Target, a HigA family addiction module antitoxin from Alphaproteobacteria: MNLPKTEIARRLGISRQTLYDLIEERQPVTPAMALRLGRLFGNAPEFWANLQRDLDLRTLEVRMASELAAIESIAA

Starting antibody Fv: VH: EVQLVESGPSLVKPSQTLSLTCSVTGDSATIKYWNWIRKFPGNKLEFMGYIDHLGKTDYKPSLKSRISITRDTSKNQYFLQLNSVTAEDTATYYCARSDIVRLSMLGAMDYWGQGTSVTVSS VL: DIQMTQTTSSLSASLGDGITISCRASQDIYKFLNWYQQKPDGTVKLLIYYASRLFSGVPSRFSGSGSGTDYSLTISNLEQEDIATYFCQQSDGESYTFGGGTKLEIK

Co-folded model of the target and the binder:
Amino acid sequence: MNLPKTEIARRLGISRQTLYDLIEERQPVTPAMALRLGRLFGNAPEFWANLQRDLDLRTLEVRMASELAAIESIAA
Amino acid sequence: EVQLVESGPSLVKPSQTLSLTCSVTGDSATIKYWNWIRKFPGNKLEFMGYIDHLGKTDYKPSLKSRISITRDTSKNQYFLQLNSVTAEDTATYYCARSDIVRLSMLGAMDYWGQGTSVTVSS
Amino acid sequence: DIQMTQTTSSLSASLGDGITISCRASQDIYKFLNWYQQKPDGTVKLLIYYASRLFSGVPSRFSGSGSGTDYSLTISNLEQEDIATYFCQQSDGESYTFGGGTKLEIK
Repeated sequence: MNLPKTEIARRLGISRQTLYDLIEERQPVTPAMALRLGRLFGNAPEFWANLQRDLDLRTLEVRMASELAAIESIAA
Repeated sequence: EVQLVESGPSLVKPSQTLSLTCSVTGDSATIKYWNWIRKFPGNKLEFMGYIDHLGKTDYKPSLKSRISITRDTSKNQYFLQLNSVTAEDTATYYCARSDIVRLSMLGAMDYWGQGTSVTVSS
Repeated sequence: DIQMTQTTSSLSASLGDGITISCRASQDIYKFLNWYQQKPDGTVKLLIYYASRLFSGVPSRFSGSGSGTDYSLTISNLEQEDIATYFCQQSDGESYTFGGGTKLEIK
């Protein structure tokens, strides 16, 4: 059974455009989608969820840079 | 480190079956697709097919009637059989790994073997 | 099958120069375009995936661009080890296909 992008989308129950939005990181991988991806590819759903978490943290670190700098560290 | 090594006969007679082995060492626990690719004289590359980590196969349609890809997971070995070969099957044969680290890497082949040259001649 | 065309079969350039290799698909491949380097000894390495993403461990002087049907690989500050043949490959369709390759020689 081949895995062209249309078949991946069909098995995930999403459109081809939605699959591309996930790949381009325009749409997040939700926990529900992580479960679907884990089922499709036969790996732990946590693998997919952790990729999204890492992306979110990197994105938010940039977006929140000033806010984070204003928080005084207690580790000093 | 991941290493892939192709092995098998360098000469096969027409109408016989070409049988090659890809031996893999240093692999990881991520999702893997094991691809077979060949390079013809004149440097044209042709994707032949793959076997995934679940044992499911997919073949280039033009080869589908003659090709079989199988595995022995206990030995971490992957096998190509190509039936009814002709001189047109003369090529260097490669195995290559696809590791799905991200959806954007689907179908990319991150590690390749060195290749094994096969001549089909009487 | 999706046809992949690299119209330039060979290039010659000097150390330190930049070069661009083109690759055209017969239909939209939605950025599922990968670039490989094959050294004269036969060793093949992935350089770029998804049109523009640099594979781990590949020098930043390699870059990729493109969308739709037209894609390119750029190599800046050419070094001796860049002597190789460069192949594009699409991974969007039912069967993956490769371009005909572009051989790079360095004077």

The site combined a hydrophobic patch (I23, F41, W48), an acidic edge (E24, E25) and the target's N-terminal residues. The heavy chain (HC) covered the patch with CDR-H3, while the light chain (LC) lay against K5, Y20 and E24. Binder residues carry HC or LC and are numbered sequentially along each chain; unprefixed residues are the target's. All structures and effects on binding were computed, and none was tested by experiment.

Trial 1 applied HC D58→E and LC Y50→R to the starting design and made binding less likely, by the model. HC D58 had rested against N2, and LC Y50 had lain against I23 and hydrogen-bonded to E24. The variant could not be placed reliably, so any pairing of arginine with E24 remained unknown.

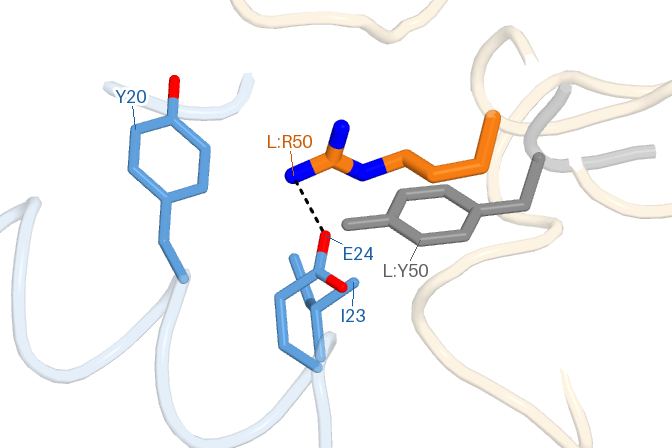
LC Y50→R near Y20, I23 and E24, with the old side chain gray, the new one orange and target residues blue. Here and below, any dashes link polar atoms that lie close in one sampled model; the text counts only contacts that most of the models share.

In trial 2, HC S104→K with LC Y96→G raised the predicted likelihood of binding. The serine had only grazed I23, whereas the longer lysine hydrogen-bonded to its backbone. Neither residue at LC 96 held a steady contact. HC V101 also gained F47 and W48, and LC D92 a backbone hydrogen bond to K5, while HC I31 lost F41. This became the working design.

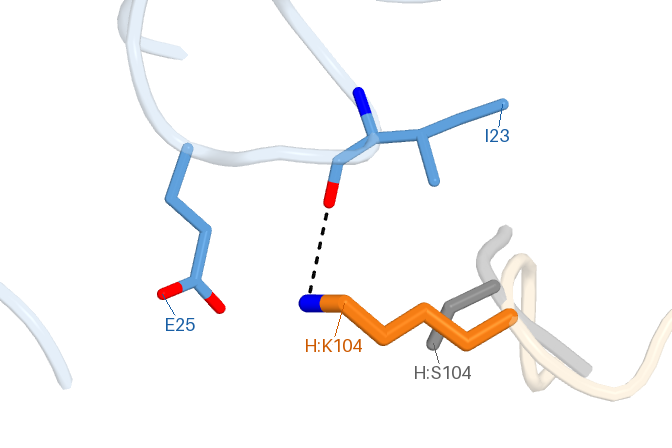
HC S104→K beside I23 and E25.

Trial 3 combined HC Y50→S and HC V101→L, and the model judged the result more likely to bind. Leucine kept valine's contacts with F47 and W48 and extended to N43. Serine gave up tyrosine's hydrogen bonds to the M1 and N2 backbone, although HC K56 now met M1. Fuller coverage of the patch may have outweighed that loss, but the swaps were not separated. Both were carried forward.

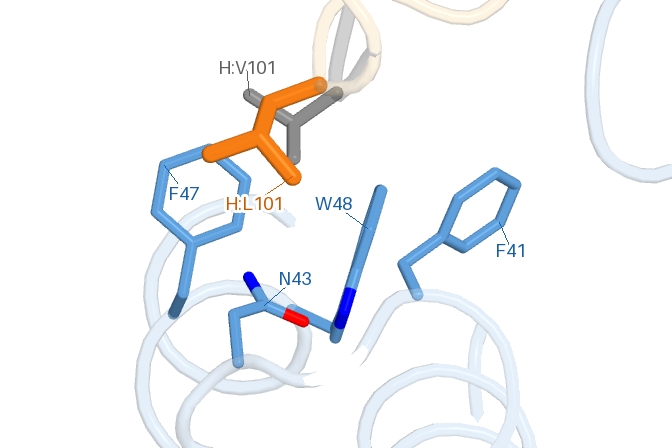
HC V101→L with F41, N43, F47 and W48.

With HC S50→N and LC S91→Q, trial 4 was less likely to bind than the working design, by the model. Asparagine merely brushed M1 and N2. Glutamine preserved the backbone hydrogen bond to K5 and added one to N2, so the contacts did not explain the decline.

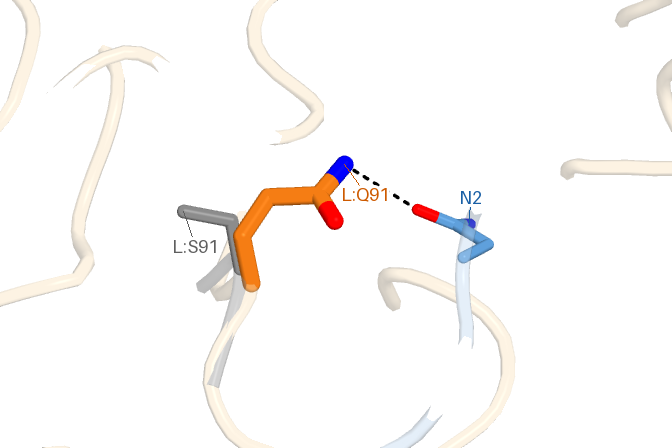
LC S91→Q near N2.

Trial 5, HC L103→I with LC Y30→F, lowered the modeled chance of binding. Isoleucine still met I23, F41 and W48, and phenylalanine still met Y20, but HC L106 lost F41. Branching closer to the backbone may have disturbed the fit of CDR-H3, though the missing tyrosine hydroxyl could also have mattered.

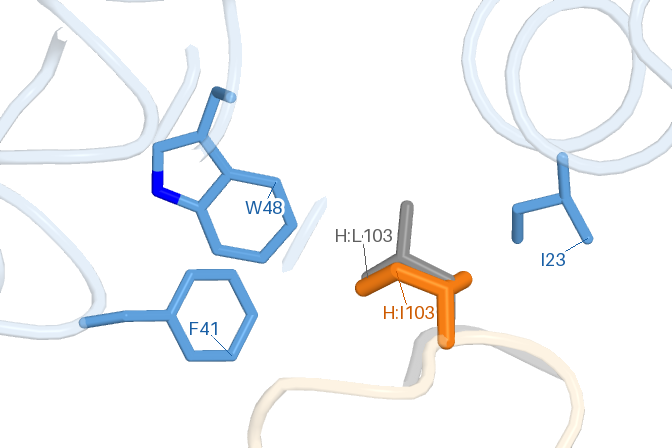
HC L103→I against I23, F41 and W48.

HC Y33→R and HC L101→Y, in trial 6, left the design far less likely to bind, by the model. Arginine lost tyrosine's hydrogen bond and close contact with N2. At HC 101, tyrosine only skimmed F47, where leucine had engaged N43, F47 and W48, suggesting that the ring fitted poorly. A new hydrogen bond from HC H53 to the G42 backbone did not compensate.

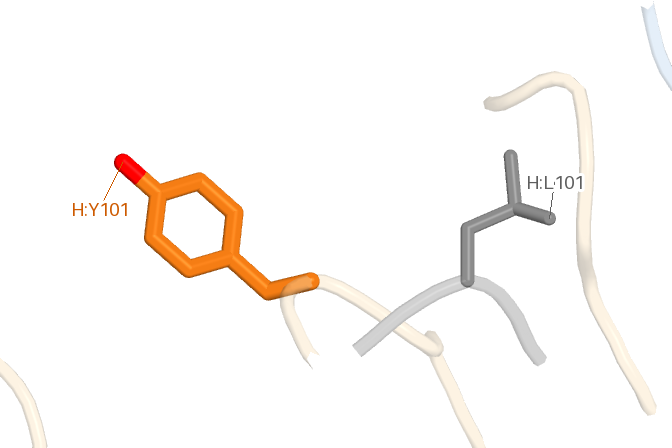
HC L101→Y, with the old binder overlaid on the new pose and no target residue near enough to draw.

Trial 7 tested HC D52→N alone, and binding was predicted to be about as likely as before. Aspartate's contact and backbone hydrogen bond with M1 faded to a slight touch. Gains elsewhere, including a salt bridge from HC K104 to E25, may have offset this. The working design kept aspartate.

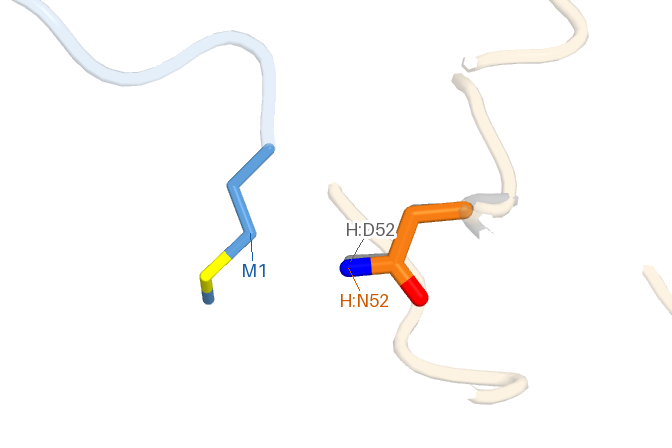
HC D52→N next to M1.

The reversion HC K104→S in trial 8 made the design less likely to bind, by the model. Lysine had lain along I23, which serine hardly reached, and HC L101 lost N43. Despite new contacts from HC I31 and HC Y33, this single swap supported a contribution from lysine in trial 2, plausibly through its reach.

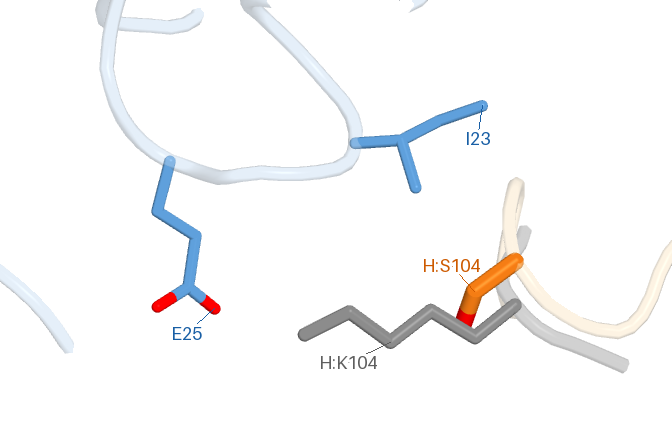
HC K104→S beside I23 and E25.

For trial 9, HC G107→P plus LC D92→E, the model found binding far less likely. Glycine had lightly touched N2, and aspartate had hydrogen-bonded to Y20 and, through its backbone, to K5. No dependable complex emerged. Proline could have strained CDR-H3, or the longer glutamate could have misaligned those bonds.

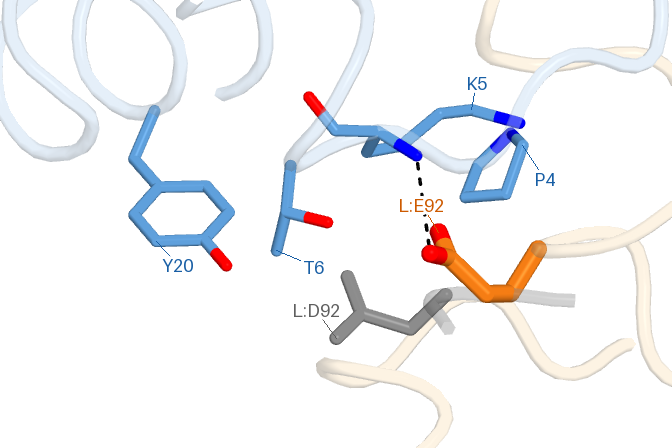
LC D92→E among P4, K5, T6 and Y20.

Trial 10 introduced HC L103→S and LC S91→G and sharply reduced the predicted likelihood of binding. The variant's placement was too uncertain to read contacts. A small polar serine would be expected to leave I23, F41 and W48 poorly covered, while glycine might loosen the LC backbone that had bonded to K5.

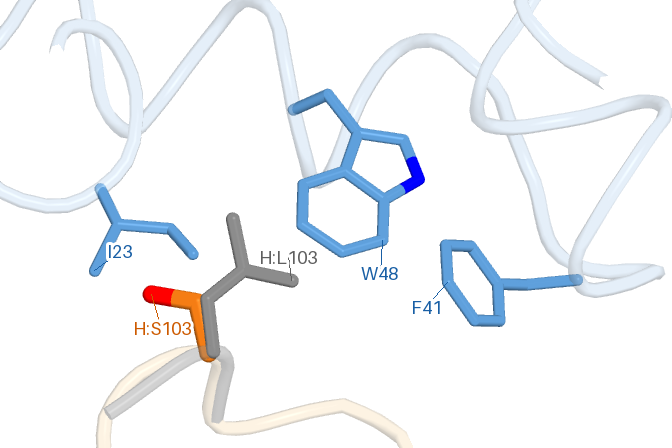
HC L103→S with I23, F41 and W48.

In trial 11, HC L106→Q and LC Y50→T gave a design less likely to bind, by the model. Polar glutamine only grazed K5, I8 and F41, where leucine had nestled against K5 and F41. Threonine lost tyrosine's contact with I23 and its hydrogen bond to E24. New salt bridges, HC K104 to E25 and LC R53 to E24, did not make up for these losses and that of the LC K31 bridge to E24.

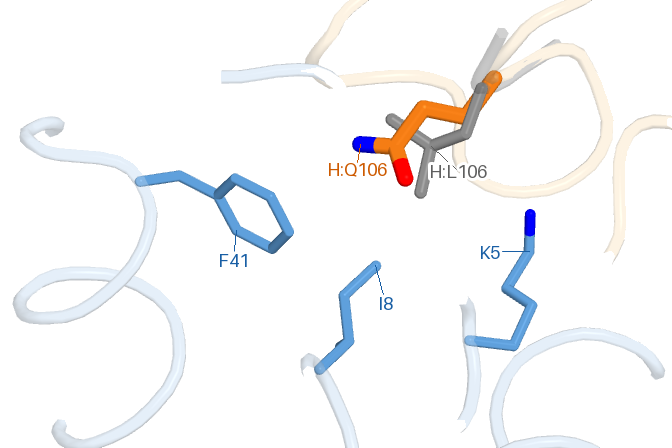
HC L106→Q near K5, I8 and F41.

Binding became far less likely in the model with trial 12, HC L103→F and LC Y50→K. Phenylalanine added L37 to leucine's contacts, but HC L101 lost N43 and HC L106 lost F41, perhaps because the ring displaced its neighbors. Lysine formed a salt bridge with E24 but gave up I23, and LC K31 lost its own bridge to E24.

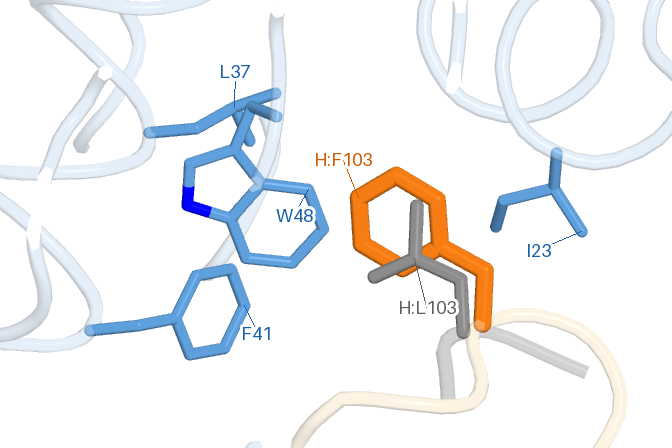
HC L103→F against I23, L37, F41 and W48.

Trial 13 isolated HC L103→I, which by itself was less likely to bind, by the model. Isoleucine retained I23 and F41 but lost W48. That contact had survived in trial 5, so leucine's overall shape was a likelier explanation than W48 alone.

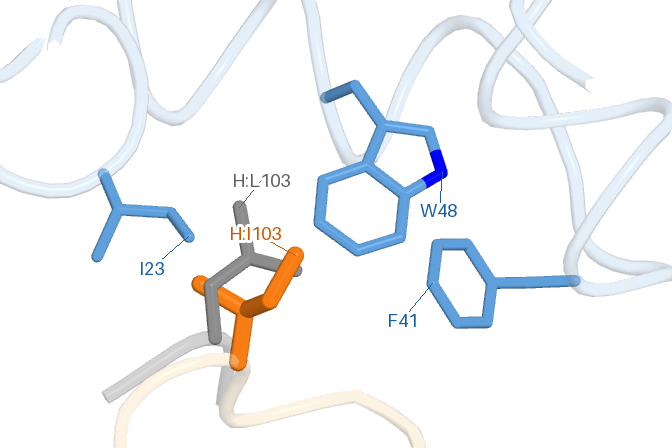
HC L103→I with I23, F41 and W48.

After HC S50→H and LC D92→Y in trial 14, the model considered binding far less likely. Serine had only brushed N2, whereas aspartate had engaged K5 and Y20. The variant yielded no trustworthy arrangement. As in trial 9, LC D92 had been enlarged, but again alongside another swap, so its importance remained an inference.

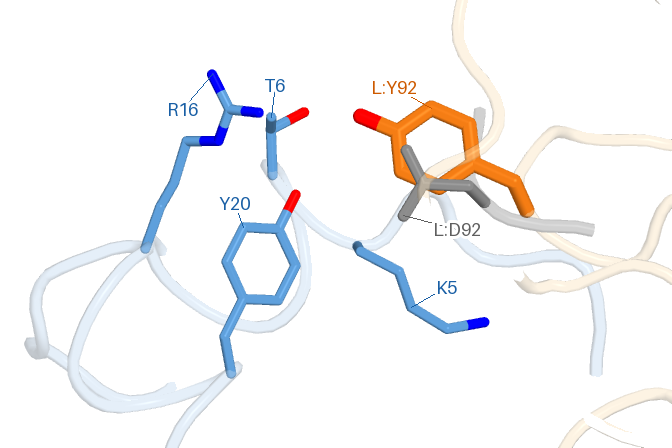
LC D92→Y among K5, T6, R16 and Y20.

Trial 15, HC Y33→N alone, was more likely to bind, by the model. Tyrosine had hydrogen-bonded to N2, whereas asparagine settled against M1 and bonded to its backbone. Framework residue HC F47 gained N2, although HC L106 lost F41. A compact polar side chain may have accommodated the N-terminus better than tyrosine or the long arginine of trial 6. The swap was kept.

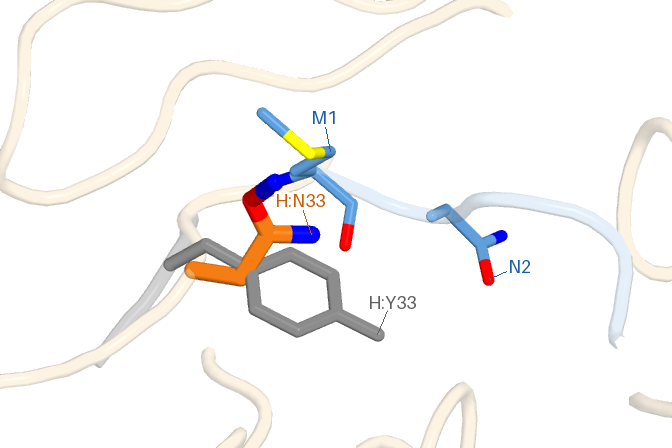
HC Y33→N beside M1 and N2.

The best design carried HC Y33→N, HC Y50→S, HC V101→L, HC S104→K and LC Y96→G. By the model it was far more likely to bind than the start, with moderate confidence in its interface.

Final sequence: VH: EVQLVESGPSLVKPSQTLSLTCSVTGDSATIKNWNWIRKFPGNKLEFMGSIDHLGKTDYKPSLKSRISITRDTSKNQYFLQLNSVTAEDTATYYCARSDILRLKMLGAMDYWGQGTSVTVSS VL: DIQMTQTTSSLSASLGDGITISCRASQDIYKFLNWYQQKPDGTVKLLIYYASRLFSGVPSRFSGSGSGTDYSLTISNLEQEDIATYFCQQSDGESGTFGGGTKLEIK

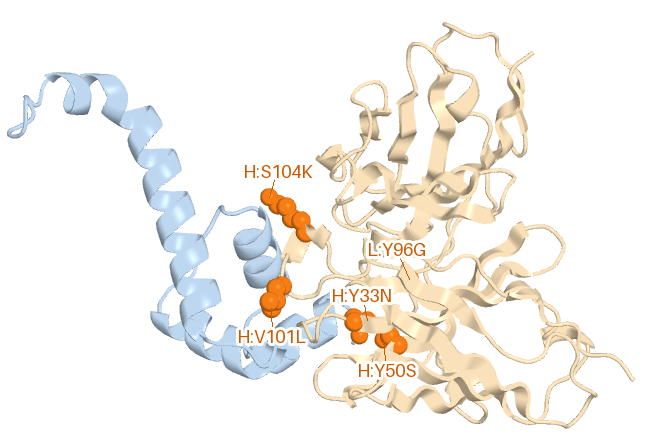
The final complex, with the target pale blue, the binder pale orange and side chains changed from the start as orange spheres.

Overall, the predictions favored leucines at HC 101 and HC 103 over the patch formed by I23, F41, F47 and W48, a long lysine at HC 104 beside I23, and a compact asparagine at HC 33 for the M1 backbone. Single swaps supported HC 33, 103 and 104. Paired swaps pointed less directly to leucine at HC 101 and HC 106, tyrosine at LC 50 spanning I23 and E24, and the short LC S91 and LC D92 near K5. The predictions argued against isoleucine at HC 103 and, more tentatively, against aromatic or polar replacements for the CDR-H3 leucines, proline at HC 107, and larger residues at LC 92. Extra salt bridges to E24 or E25 did not make up for lost hydrophobic fit.